User: The target is a DUF4198 domain-containing protein from Pseudoalteromonas.

Target sequence: MFNWSDTKQAIYLHGTYLLTHPETGERWESKQQAQLWYMEYQAQEQAREEELEQRTTPELKAVTLQAIDGALKVPSNFESLDAIKVTVAEGQNVTLTGLLDIADESFLVPVLRDDGRRVYFPIEVQNGQFSATFNFPTSGRFEVSQALLNEEFAQPRFRATSITFYVIRQAQTAA

Starting minibinder: SEFDFSPEERALYERRLFLFRRFQRAYRIYREQGGGEFPAFFRRLFQQLYRQIVRANFELFQAFLRRYLGQ

Predicted structure:
């Protein structure tokens, strides 16, 4: 309810007098100006409350892997697996591409090494498609899971199949 | 002493803190793991995180004003 003091030339809100327009810092030019601000303020608060009341549990967006390039070994039919295991060479780029139906965004993919250390790799989403490039300088076992991928965000966003990278050292040419 | 945050304010404060930690981690990774190899990627990432932090600050400030001034 709009509560105006003619004496103070101010809106009474939440036990105090608002003497100035919150956005400009200037005193109210008129009661009518203050009332128009209050009506817009109240409408914004109602819309926010209605949004919160209508909010449901967010549906996780599916990360759909379509291609793995640069690996030494990729399982057949990886798109139907509960966990994907990929063999890669030390120091070689491996690019994963696919679908992720979100607005264009850049973020880091955390990957967990078998010693507990996290390493991070770039991922880009553009036009509903993602591209992520991995390069492992040391051999070992590295894993990205749905839980790990979602650690980069304040709340879970993505549904993803776990991927394990088995990084091996290739035979060297004698020097 | 304790801060008297509303649930909305606490969520926004925690989001801002989380985004700031993401920015700090991204900067550390940029320096340590190959920022020079991916300059365009890190530029876009930092711009994106900066915009998200600015928005979170604005939303937190608006929540404070709404509660202090009359809601």
């Amino acid at each position: 309810m709009f509560n105006w003091s003619d004496t103070k030339q101010a809106i009474y809100l939440h036990g105090t007098y608002l003497l100035t327009h919150p956005e400009t810092g200037e005193r109210w030019e008129s009661k009518q100006q203050a009332q128009l601000w209050y009506m817009e303020y109240q409408a914004q608060e109602q819309a926010r409350e209605e949004e919160l009341e209508q909010r449901t549990t967010p549906e996780l967006k599916a990360v759909t892997l379509q291609a793995i390039d640069g690996a030494l070994k990729v399982p057949s039919n990886f798109e139907s697996l509960d966990a994907i295991k990929v063999t890669v060479a030390e120091g070689q780029n491996v690019t994963l591409t696919g679908l992720l139906d979100i607005a264009d965004e850049s973020f880091l993919v955390p990957v967990l090494r078998d010693d507990g250390r996290r390493v991070y790799f770039p991922i880009e989403v553009q036009n509903g498609q993602f591209s992520a490039t991995f390069n492992f300088p040391t051999s070992g076992r590295f894993e990205v899971s749905q839980a790990l991928l979602n650690e980069e965000f304040a709340q879970p966003r993505f549904r993803a199949t776990s991927i394990t990278f088995y990084v091996i050292r290739q035979a060297q040419t004698a020097a | 002493s304790e801060f008297d945050f509303s649930p909305e304010e606490r969520a926004l404060y925690e989001r801002r803190l989380f985004l700031f930690r993401r920015f700090q981690r991204a900067y550390r990774i940029y320096r340590e793991q190959g920022g020079g190899e991916f300059p365009a990627f890190f530029r876009r990432l930092f711009q994106q995180l900066y915009r998200q932090i600015v928005r979170a600050n604005f939303e937190l400030f608006q929540a404070f004003l709404r509660r202090y001034l009359g809601q």

Reply: All structures and binding outcomes here are computed predictions, not laboratory measurements.

User: What does p.Arg66Leu do to the binder?

Reply: It is predicted to be harmless but no improvement, so the starting design remains the incumbent. That design has no reliable placement on the target, and the new helix 2 leucine finds no lasting contact.

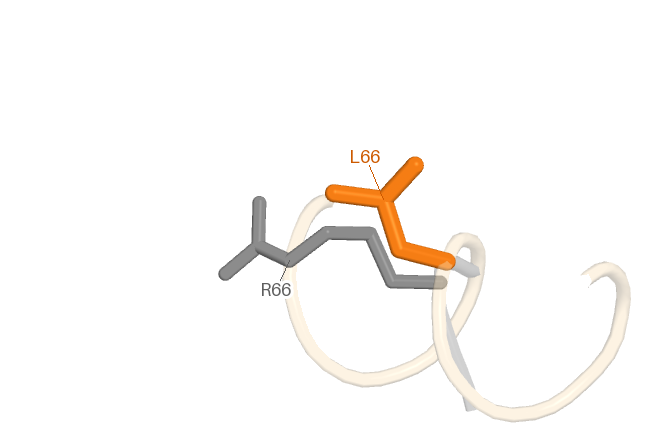
Here p.Arg66Leu is shown, old side chain gray and new orange, with no target residues (blue in close-ups) near enough to draw. In every panel, a dashed line is a polar contact in that particular model; the text goes by what most predictions agree on, which may be fewer bonds.

User: And p.Tyr68Phe?

Reply: The prediction is neutral, and the incumbent stays. With or without this helix 2 hydroxyl, the binder's placement is uncertain.

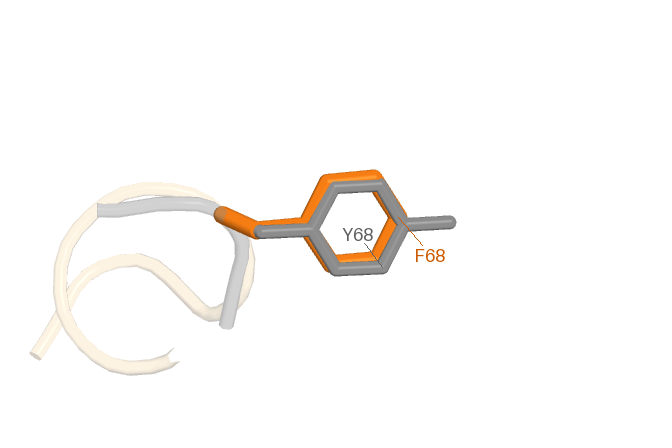
The p.Tyr68Phe site has no target residue within drawing range.

User: What about p.Phe41Trp + p.Leu45Tyr + p.Gln48Glu?

Reply: This mutant is predicted to be harmful and is dropped. Helix 2 gains aromatic bulk and a negative charge, but neither version docks convincingly, so contacts cannot explain the loss.

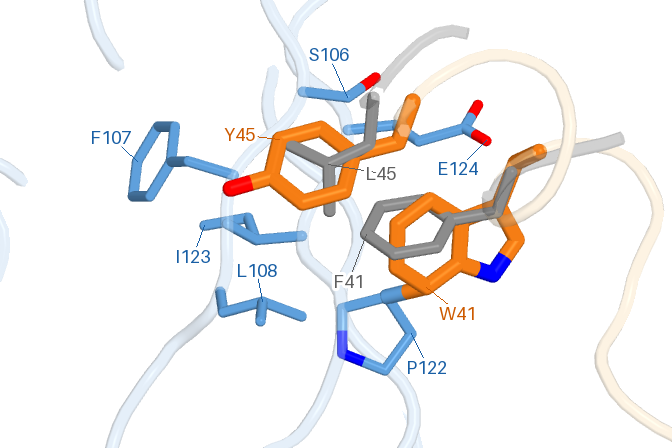
Substitutions p.Phe41Trp + p.Leu45Tyr appear with target Phe107, Leu108 and Pro122.

User: How does p.Phe41Met + p.Tyr68Asn + p.Leu69Phe fare?

Reply: It too is predicted to be harmful. Helix 2 loses two rings and gains another, still without a dependable interface to interpret.

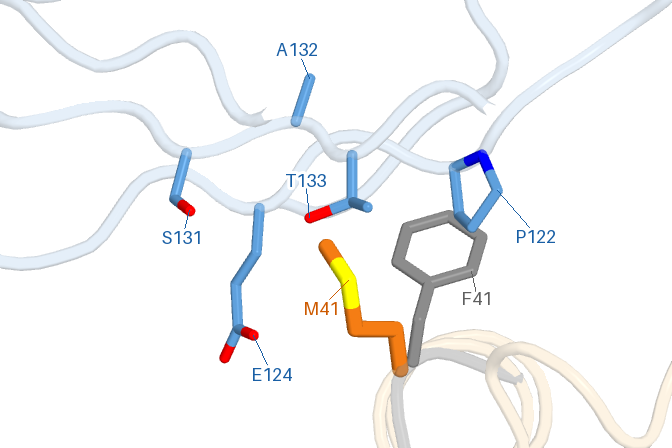
Substitution p.Phe41Met appears with target Pro122, Glu124 and Thr133.

User: And p.Arg15Lys + p.Phe18Ile + p.Phe41Arg + p.Leu69Lys?

Reply: Harm is predicted again, so the starting design stands. Two hydrophobic helix 2 residues turn positive alongside milder helix 1 changes, but the docking stays unresolved and the cause unclear.

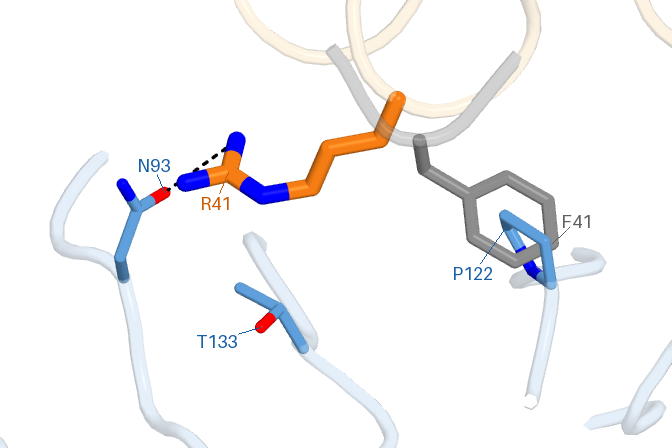
Target Asn93, Pro122 and Thr133 are drawn with p.Phe41Arg.

User: What happens with p.Phe18Ala?

Reply: This substitution is predicted to be helpful and gives a new incumbent. The binder now takes a defined position, with its helix 1 Ala18 resting against Ala154 in a target loop. A methyl group probably allows a close approach that the phenyl ring obstructs.

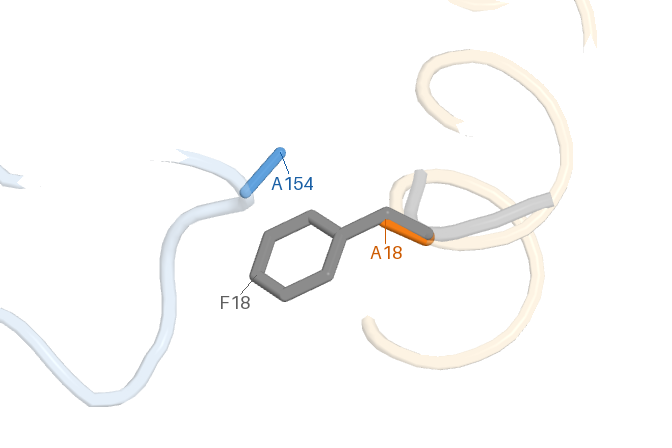
Substitution p.Phe18Ala is shown beside target Ala154.

User: What about p.Phe42Tyr + p.Phe46Ile + p.Asn57Ser?

Reply: Together they are predicted to be helpful, and all three are kept. On helix 2, Tyr42 lies against target Leu108 just as phenylalanine does, while positions 46 and 57 lack stable contacts before and after.

The binder shifts, bringing its Arg25 against Leu108. Meanwhile, binder Gln33 loses a hydrogen bond to the backbone of target Tyr120, and binder Phe41 and Gln48 stop leaning on target Phe107 and Glu105, respectively. No single substitution can be credited.

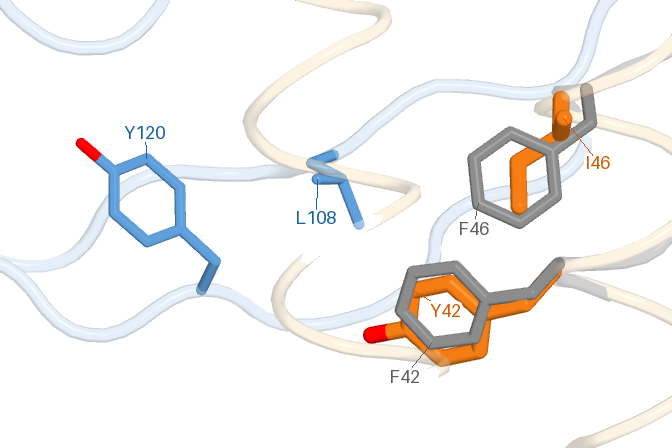
Substitutions p.Phe42Tyr + p.Phe46Ile appear with target Leu108 and Tyr120.

User: And p.Ile29Arg + p.Glu37Arg + p.Phe38Leu + p.Phe41His?

Reply: This set is predicted to be very harmful and is discarded. In the incumbent, Ile29 meets target Tyr120, loop residue Phe38 covers target Pro122 and Thr133, and Phe41 spans target Ser106, Leu108, Pro122 and Glu124. Binder Glu37 only grazes target Asn93. The mutant has no settled placement, plausibly because hydrophobic cover of these target strands is reduced.

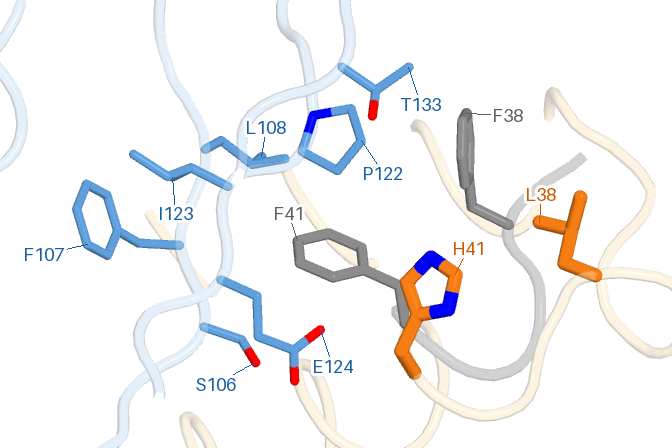
Substitutions p.Phe38Leu + p.Phe41His are overlaid on the earlier pose with target Leu108, Pro122 and Thr133.

User: How about p.Glu14Phe + p.Arg25Tyr + p.Gln48Lys?

Reply: The predicted effect is strongly harmful, so the incumbent holds. Its Arg25 lies along target Leu108, Tyr120 and Glu152, hydrogen-bonding to the tyrosine and forming a salt bridge with the glutamate. Its Gln48 hydrogen-bonds to the backbone of target Ser106, while Glu14 brushes target Ala154. Reliable docking disappears in the mutant. Tyrosine's inability to form that salt bridge may contribute.

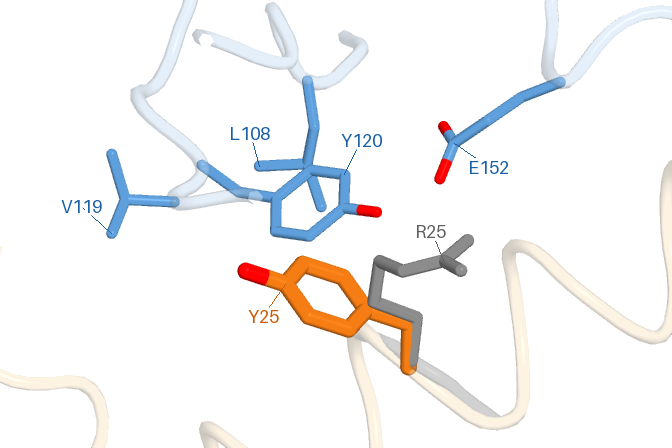
An overlay shows p.Arg25Tyr with target Leu108, Tyr120 and Glu152.

User: What does p.Ala18Met + p.Arg22Phe + p.Tyr42Ile do?

Reply: It is predicted to be severely harmful and is set aside. The incumbent's Arg22 pairs with target Glu105 and rests on target Glu152 and Phe153, despite the target's positive Arg157 nearby. Phenylalanine removes the pairing charge, methionine may crowd target Ala154, and isoleucine takes a ring away from target Leu108. Any of these could explain why the placement becomes uncertain.

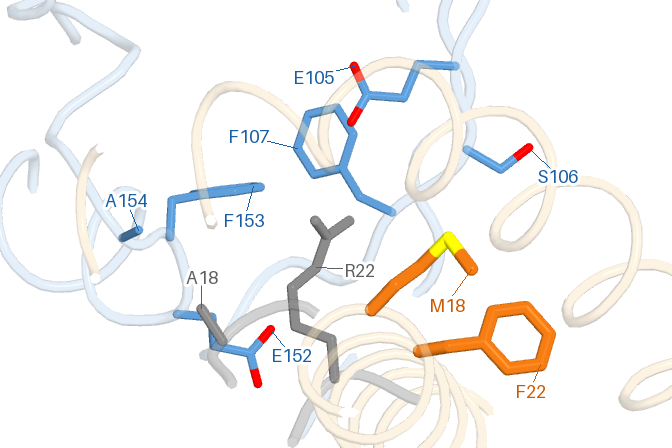
An overlay shows p.Ala18Met + p.Arg22Phe with target Glu105, Phe153 and Ala154.

User: And p.Pro7Lys + p.Tyr13Phe + p.Arg15Glu?

Reply: These helix 1 changes are predicted to be very harmful, leaving the incumbent in place. Beforehand, Pro7 touches target Glu53, Tyr13 has no consistent partner and Arg15 skims target Ala154. Such light contacts do not explain why the mutant no longer docks reliably.

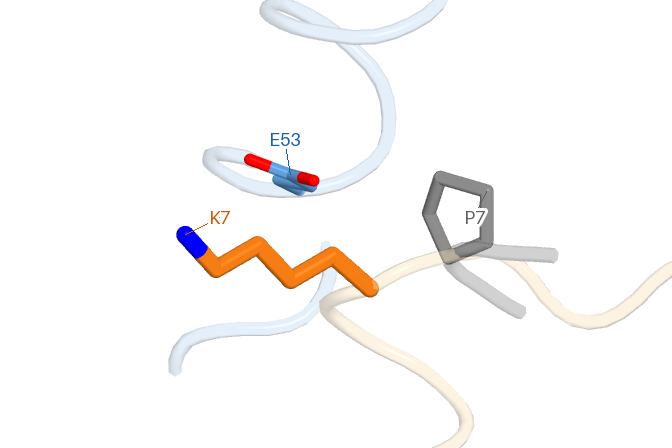
An overlay shows p.Pro7Lys with target Glu53.

User: What about p.Ala11Val + p.Arg15Glu + p.Ile29Leu?

Reply: Predicted to be helpful, this mutant becomes the incumbent. Where Ala11 has no stable contact, Val11 nestles against Leu52, Arg55 and Thr56 on a target helix. Glu15 trades a glancing contact for a salt bridge with target Arg55, and Leu29 keeps the contact with target Tyr120. Binder Glu59 also pairs with Arg55, while binder Arg66 meets target Arg48 despite their like charges.

Added nonpolar surface and complementary charge probably suit this helix. Since p.Arg15Glu also occurs in the previous mutant, it guarantees nothing alone.

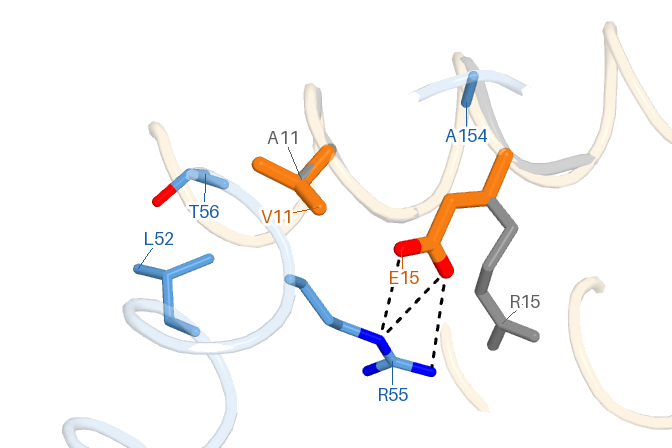
Substitutions p.Ala11Val + p.Arg15Glu appear with target Leu52, Arg55 and Thr56.

User: How does p.Arg22Phe + p.Arg25Pro + p.Phe38Leu fare?

Reply: It is predicted to be highly harmful and is not kept. The salt bridges to target Glu105 and Glu152 vanish, and the binder sits differently, with Phe22 against target Leu13, His14 and Tyr41. Neither Pro25 nor Leu38 holds a contact, and proline may also distort helix 1.

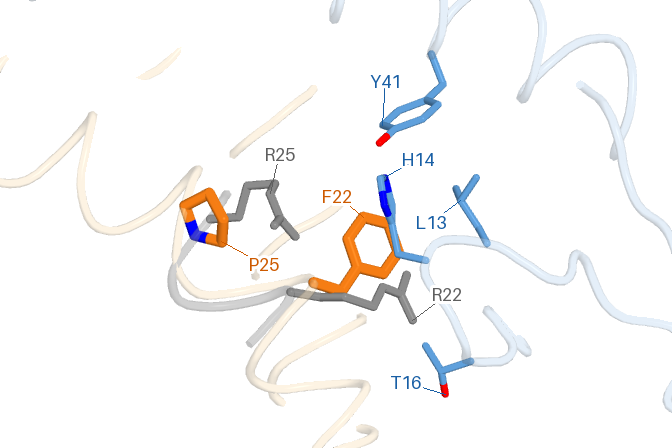
Substitutions p.Arg22Phe + p.Arg25Pro appear with target Leu13, His14 and Tyr41.

User: And p.Glu14Asn?

Reply: It is predicted to be harmless, without a gain to carry forward. Either side chain only just reaches target Ala154, suggesting that this charge matters little.

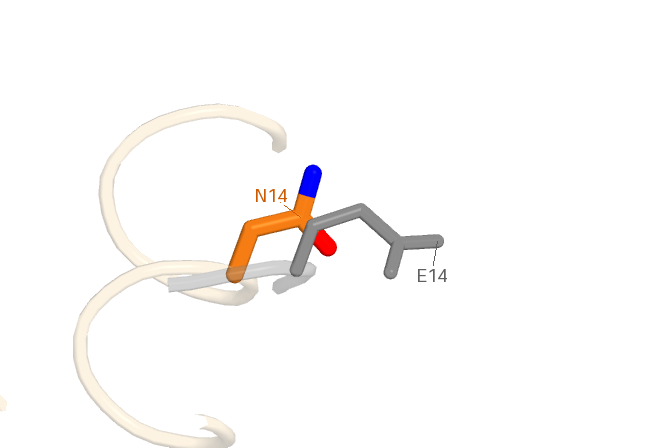
Substitution p.Glu14Asn is shown with no target residue near enough to draw.

User: What about p.Gln52Lys?

Reply: The predicted effect is neutral, so Gln52 stays. On helix 2, lysine forms a salt bridge with target Glu105, where glutamine has no regular partner. The cost of shedding water may offset that attraction.

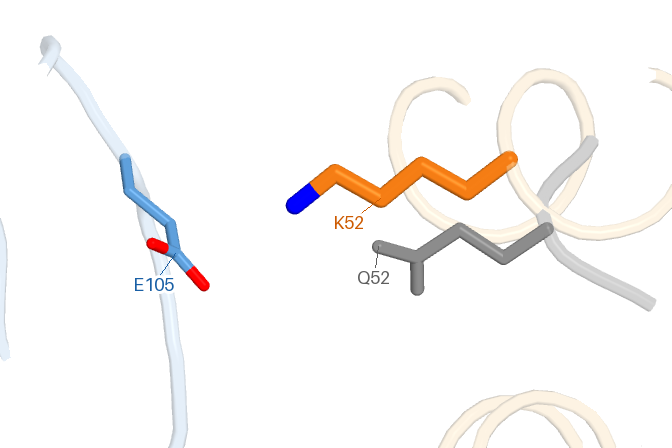
Substitution p.Gln52Lys is shown with target Glu105.

User: And p.Pro7Lys + p.Glu14Met + p.Glu37Gln + p.Phe41Gln?

Reply: The combination is predicted to be helpful and is adopted. Unlike the glutamate it replaces, loop residue Gln37 touches and hydrogen-bonds to target Asn135. Gln41 retains phenylalanine's contacts with target Pro122 and Glu124 but gives up Ser106 and Leu108. Binder Phe38, Tyr42 and Leu45 gain contacts with target Phe121, Pro122 and Phe107, respectively. Position 7 loses a faint touch on target Leu52, and position 14 still grazes target Ala154.

The new hydrogen bond and closer neighboring packing may explain the gain, though no substitution is isolated.

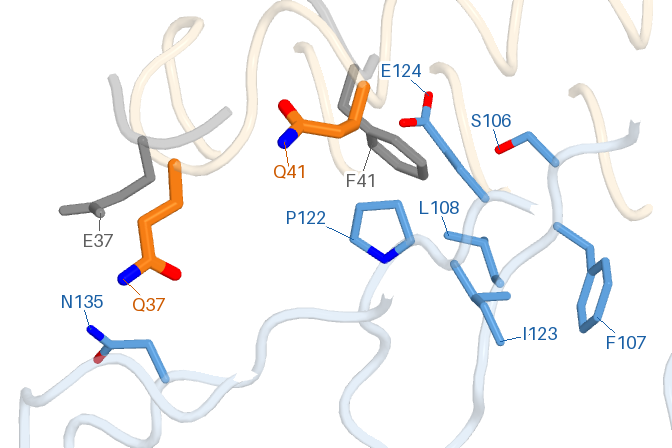
Substitutions p.Glu37Gln + p.Phe41Gln appear with target Pro122, Glu124 and Asn135.

User: Which design is best overall?

Reply: This latest incumbent, predicted to be far better than the start, with a confidently modelled interface: SEFDFSKEERVLYMERLALFRRFQRAYRLYREQGGGQFPAQYRRLIQQLYRQIVRASFELFQAFLRRYLGQ

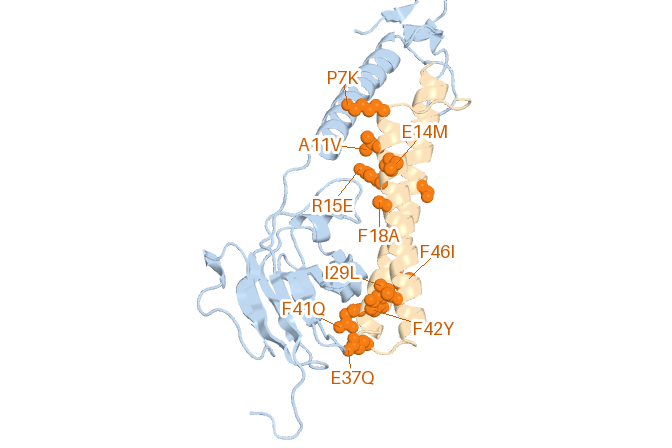
The final complex shows the target in pale blue, the binder in pale orange and side chains changed from the start as orange spheres.

User: What does this target want from a binder?

Reply: The predictions favor a small residue at binder position 18, facing target Ala154, the only gain traced to one substitution. Along helix 1, they also favor Arg22 and Arg25 opposite target Glu105 and Glu152, a compact hydrophobic residue at 11 against target Leu52, and an aliphatic one at 29 against target Tyr120. Acidic residues at 15 and 59 complement target Arg55.

Over the target's strands, the favored binder places aromatics at 38 and 42 and leucine at 45. Around them, its Gln37 hydrogen-bonds to target Asn135, Gln41 and Arg44 meet target Glu124, and Gln48 hydrogen-bonds to the backbone of target Ser106.

The predictions argue against bulk at 18, replacing Arg22 or Arg25, and shrinking Phe38, although the arginine and Phe38 warnings rest on combined substitutions. An extra salt bridge, as at binder position 52, need not improve predicted binding.